Designing a minibinder against oyster lysozyme 2

The surface this minibinder covers on lysozyme 2, from the oyster Crassostrea virginica, spans helices, short strands and loops, mixing charged side chains with histidines and hydrophobic patches. The 68-residue binder meets it with its second and third helices. Every structure and shift in binding described here comes from computation, not experiment.

Target sequence: SISDQCLRCICEVESGCRAIGCHWDVYSNSCGYFQIKQGYWTDCGSPGHSMESCADNYNCASGCVRSYMDHYIKYNGCADTCESYARMHNGGPNGCKSSHHHATDNYWRLVQAKGCS

Starting binder: MEKTAEELLEEFERSKERMDPNMLSIFMKPVGILRKALETGDEEDVEVFSRKLRERLELFEEVEAEAQ

Predicted structure:
Amino acid sequence: SISDQCLRCICEVESGCRAIGCHWDVYSNSCGYFQIKQGYWTDCGSPGHSMESCADNYNCASGCVRSYMDHYIKYNGCADTCESYARMHNGGPNGCKSSHHHATDNYWRLVQAKGCS
Amino acid sequence: MEKTAEELLEEFERSKERMDPNMLSIFMKPVGILRKALETGDEEDVEVFSRKLRERLELFEEVEAEAQ
């Protein structure tokens, strides 16, 4: 499963590890510590009162990220490493697969720069 | 001294033609949000998304240096 250290690195990349609320991009809102979207929150079991409140609460948001990662790592064939989880956070359930590495390499480097390996 | 949000956006614009699509992909959302924050005067978002843009430009410089 994803480590606390890895969660912190991703959190730093996404928000500076702060409850920054929701920000609209072209497609949807991304919210909170980990800038999660509605589909992600649904995939992790819809914890908390709402996506917005869960995403801005570190315990709820990090629990959601863990559930999302645990769900997909069982089936996608990727190694149980921070690299896999960072690539999944950026590129979706298959973002860690070798076929998707080109799309997720730069995100992984941003996460590594926060002190994760 | 820290670059302003406007200076960071100008640096991105000068650099983007040298970026491959995978590099560009990590810029587009924070750039879009930063531009909107400047238009609306959202100082907190300007701070957050300027930091994100700065970190990404630093990565791009590293990638370019490695390719020299």

Each round tests replacements in the binder against the working design, the best version so far.

Round 1 tries R56L in helix 3, which is predicted to diminish binding. The arginine rests against target L110. Leucine might seem a natural partner for that residue, but the variant cannot be placed reliably on the target, so its contacts are unknown. R56 stays.

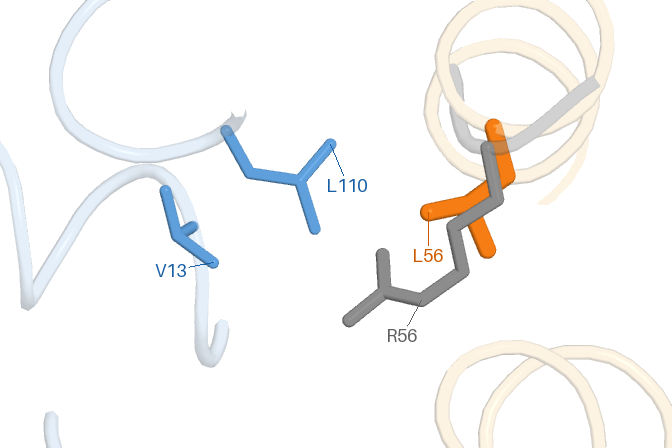
R56L near target V13 and L110, with the old side chain gray, the new one orange and target residues blue. In every panel, a dashed line is a polar contact in that particular model; a bond that most other predictions lack is treated as absent in the text.

In round 2, N22D in helix 2 is predicted to boost binding greatly. Asparagine hydrogen-bonds to the backbone of target H102 and, through its own backbone, to target N106. Aspartate loses both bonds but still lies against H102. Its negative charge might suit the histidine, though the contacts do not explain so large a gain. N22D enters the working design.

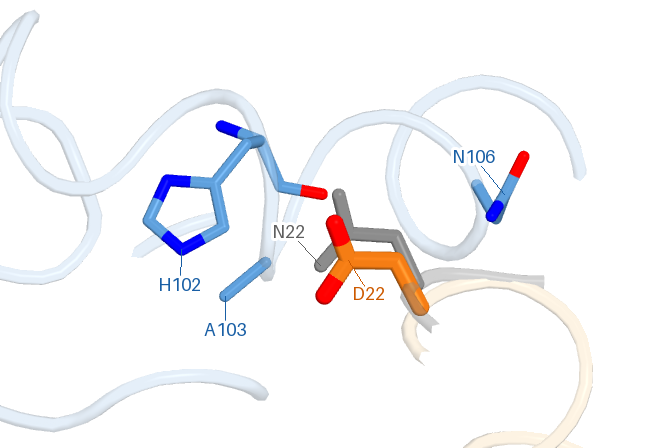
N22D beside target H102, A103 and N106.

Round 3 pairs D45S/L59Y in helix 3, and predicted binding diminishes sharply. Serine keeps the hydrogen bond to target H23 but loses aspartate's packing there. Tyrosine retains leucine's contacts with target N106, R109 and L110, adding a hydrogen bond to N106. Binder F49 also loses H23, so looser packing around that histidine may matter, but neither replacement can be blamed alone. Both are dropped.

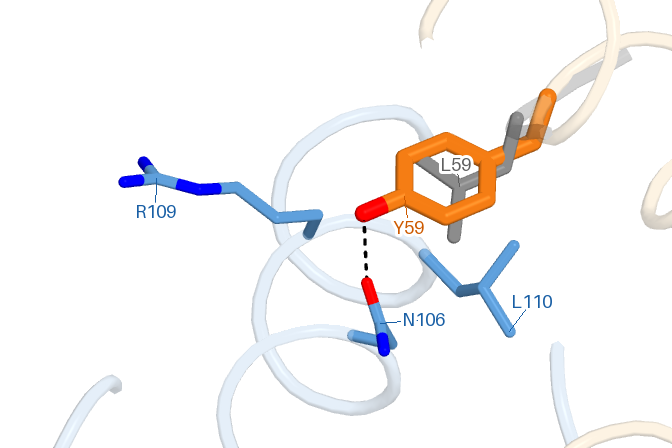
L59Y among target N106, R109 and L110.

Round 4 brings K52L in helix 3 and a predicted boost in binding. Lysine contacts target E14 and hydrogen-bonds to its backbone, whereas leucine only grazes the nearby residues. Meanwhile binder I26 gains target Y107 and L110, and binder D22 gains target A103. Better seating of helix 2 may outweigh the loss of polar contacts. K52L is carried forward.

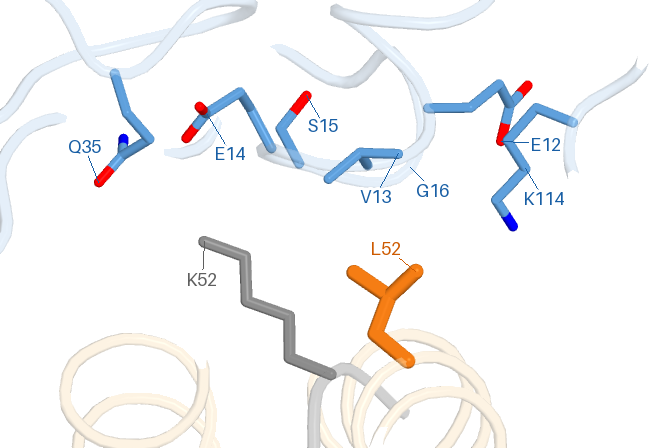
K52L with target E12 through G16, Q35 and K114.

With F49K in helix 3, round 5 leaves predicted binding about the same. Phenylalanine touches target loop residues S15 and I20. Lysine keeps I20, while binder L52 picks up target E14 and S15, perhaps compensating. The working design retains F49.

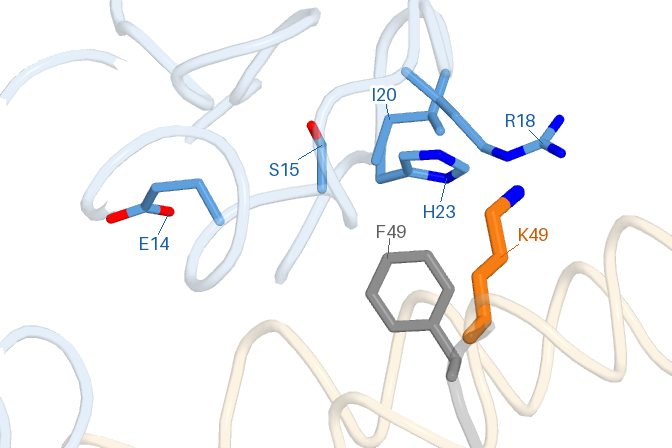
F49K near target S15, R18 and I20.

Round 6 makes V63I in helix 3, a replacement predicted to diminish binding. Valine skims target N106 and R109, and the larger isoleucine settles against R109. However, binder I26 loses target Y107, suggesting that extra bulk here may disturb the fit elsewhere. Valine is kept.

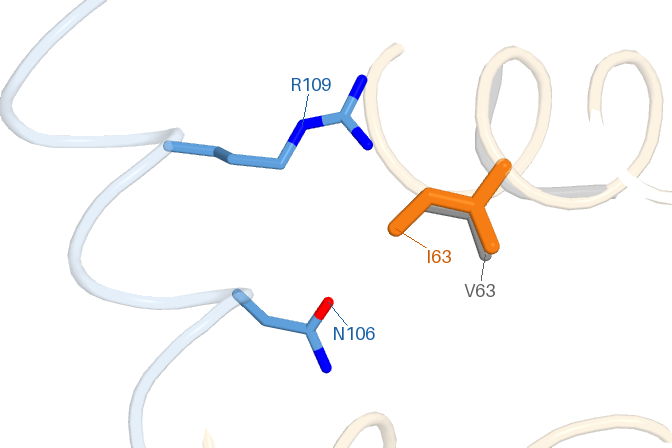
V63I beside target N106 and R109.

E66Q, near the end of helix 3, is predicted to diminish binding in round 7. Glutamate forms a salt bridge with target R109, while glutamine, similar in size but neutral, hardly reaches it. The charge is probably what counts, and E66 remains.

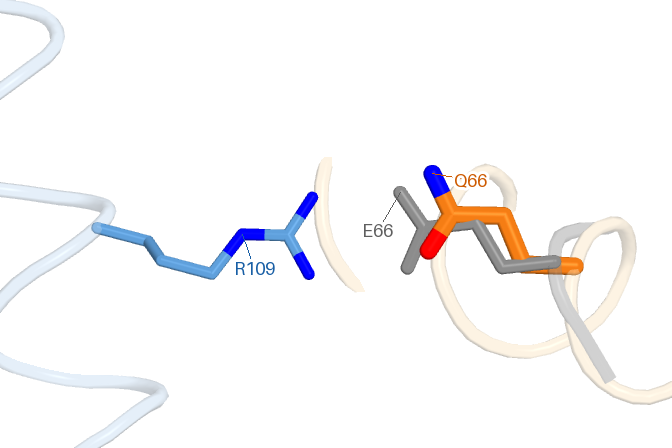
E66Q opposite target R109.

Round 8 tests R56H, and predicted binding diminishes. In the working design, arginine both leans on target L110 and donates a hydrogen bond to the backbone of target V13. Histidine keeps only the L110 contact, probably because it is too short to do both jobs. It is set aside.

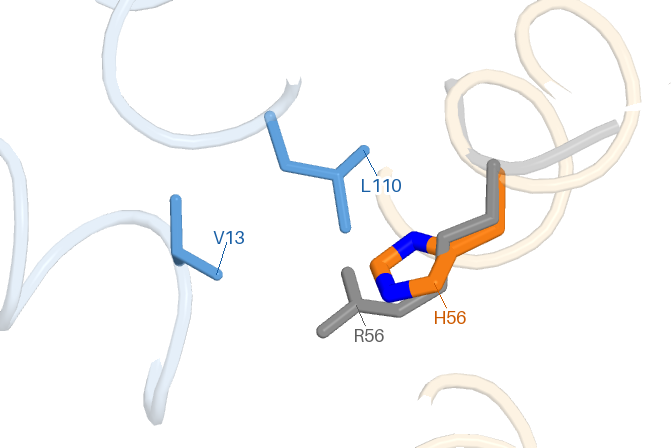
R56H with target V13 and L110.

Round 9 combines M23L/V63I, across helices 2 and 3, and the pair is predicted to diminish binding. Leucine meets target N106 as methionine does, and position 63 stays at the fringe. Binder I26 again loses target Y107, as with V63I alone, so the effect of M23L itself is unclear. Neither is adopted.

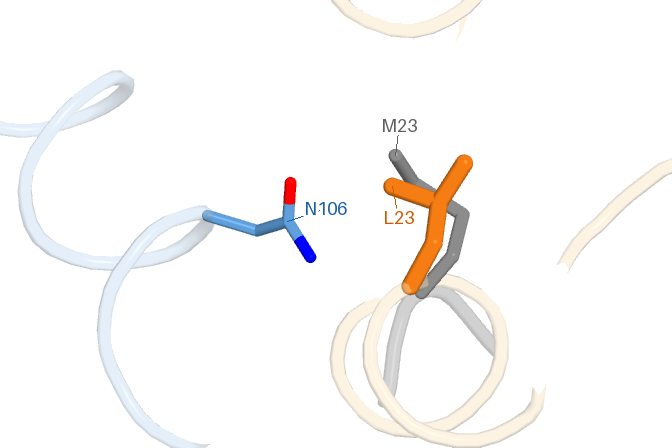
M23L next to target N106.

In round 10, V48Q/L52M in helix 3 is expected to diminish binding. Glutamine takes over valine's contact with target R18, and methionine, like leucine, only brushes the region around target S15. Binder F49 loses S15, a possible cost that cannot be assigned to either replacement. The working design is unchanged.

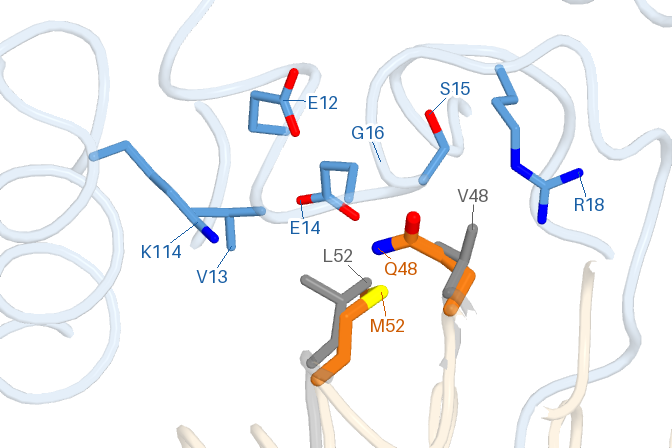
V48Q/L52M near target E12 through G16, R18 and K114.

Round 11 places K29H in helix 2, which is predicted to diminish binding. Lysine makes a salt bridge with target E14. Histidine instead touches target H23 and hydrogen-bonds to target Q35, apparently a poor exchange for the charge pair. Binder I26 also loses target Y107, and binder R56 its bond to target V13. K29 stays.

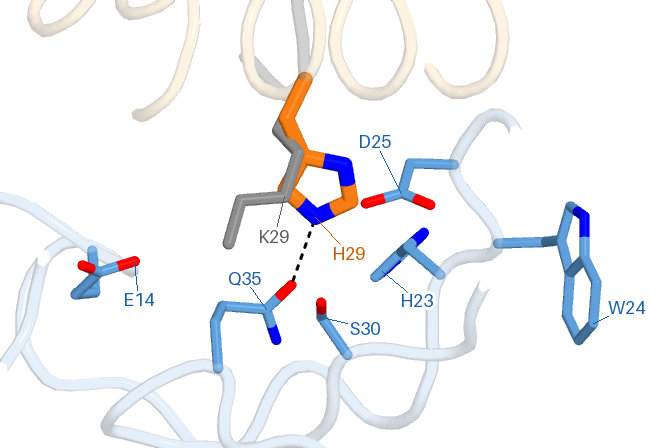
K29H among target E14, H23, D25 and Q35.

For I33N in helix 2, round 12 predicts greatly diminished binding. Isoleucine sits against H23 on a target strand. Asparagine keeps that contact and even adds a hydrogen bond, although binder F49 loses target S15. A polar amide must shed water to enter an interface, and the new bond may not repay that cost. I33 is retained.

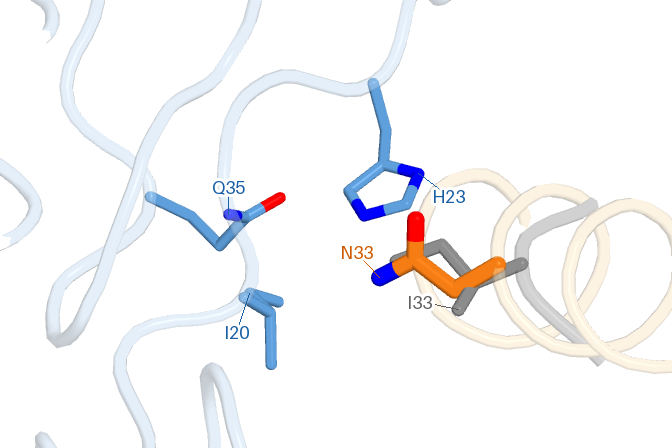
I33N near target I20, H23 and Q35.

Round 13 introduces I26L/V48Y, in helices 2 and 3, and is predicted to diminish binding substantially. Position 26 still contacts target N106, Y107 and L110, and position 48 still contacts target R18, so the contacts do not explain the drop. Either leucine's different branching or tyrosine's bulk could fit poorly. Both are discarded.

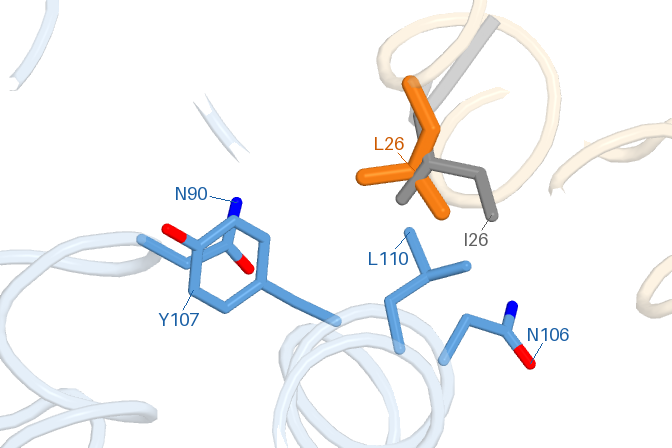
I26L with target N106, Y107 and L110.

In round 14, D22N/E39A in helix 2 is predicted to boost binding slightly. The restored asparagine keeps aspartate's contacts with target H102 and A103 and regains the hydrogen bond to the H102 backbone. Position 39 has no lasting target contact before or after. Since round 2 favors aspartate in a different background and E39A is not tested alone, the credit cannot be divided. Both join the working design.

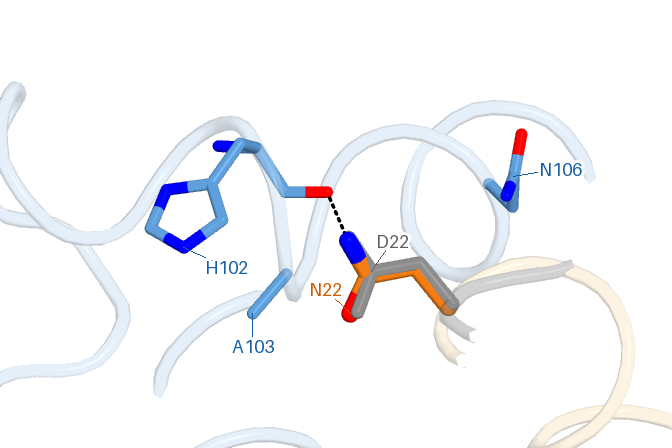
D22N beside target H102, A103 and N106.

Round 15 tries R56V, and predicted binding diminishes steeply. Valine touches target L110, but its side chain cannot make arginine's hydrogen bond to the target V13 backbone, and binder I26 loses L110. Leucine, histidine and valine all fall short here, suggesting a need for arginine's long reach and polar tip. R56 remains.

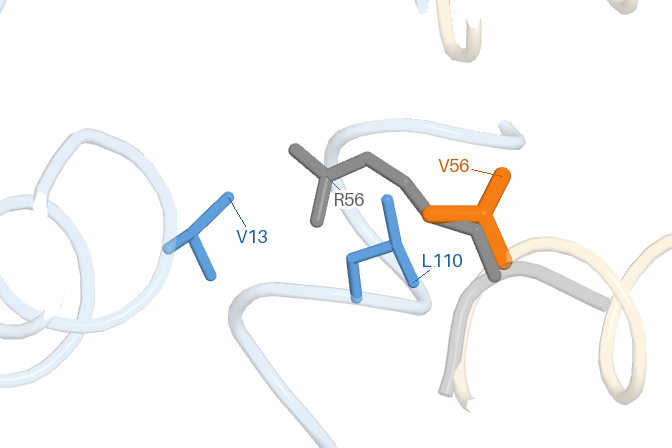
R56V near target V13 and L110.

Round 16 makes M23K/I26V in helix 2, a pair predicted to diminish binding severely. Both original residues touch target N106, with I26 also reaching target Y107 and L110. No dependable bound arrangement emerges for the variant, so harm from the added charge or the smaller side chain is only a guess. Neither is kept.

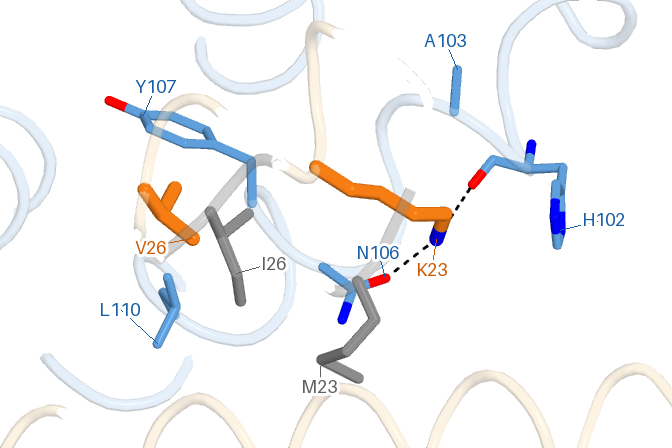
M23K/I26V with target H102, A103, N106, Y107 and L110.

The best design overall comes from round 14: MEKTAEELLEEFERSKERMDPNMLSIFMKPVGILRKALATGDEEDVEVFSRLLRERLELFEEVEAEAQ

With position 22 back to asparagine, it differs from the start only by E39A/K52L. It is predicted to bind far better, with a confidently modelled interface.

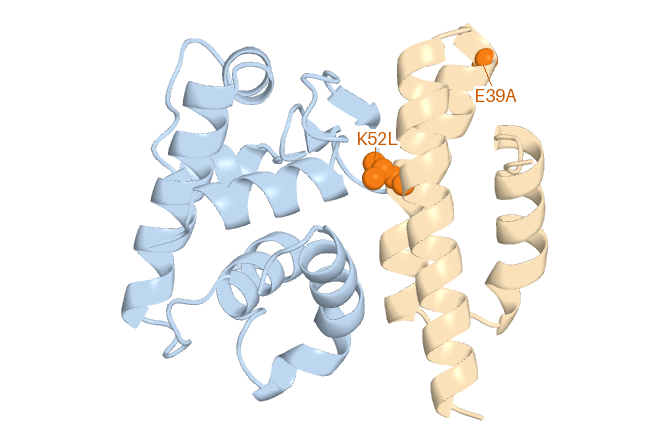
The whole final complex, with the target pale blue, the binder pale orange and the E39A/K52L side chains as orange spheres.

Against this target, the predictions favor a hydrophobic face on binder helix 2: M23 and I26 against the target helix bearing N106, Y107 and L110, and I33 against target H23. On helix 3, they favor arginine at 56, reaching the target V13 backbone, and leucine over lysine at 52. Complementary charges surround these contacts, with binder K29 facing target E14 and binder E66 facing target R109. Binder E44, E55 and E62 also form modelled salt bridges but go untested.

Binder position 49 tolerates lysine, and the choice between asparagine and aspartate at 22 remains open. The predictions argue against shortening R56, removing the charge at 29 or 66, enlarging V63 to isoleucine, or trading the nonpolar I33 for asparagine, even when that adds a hydrogen bond.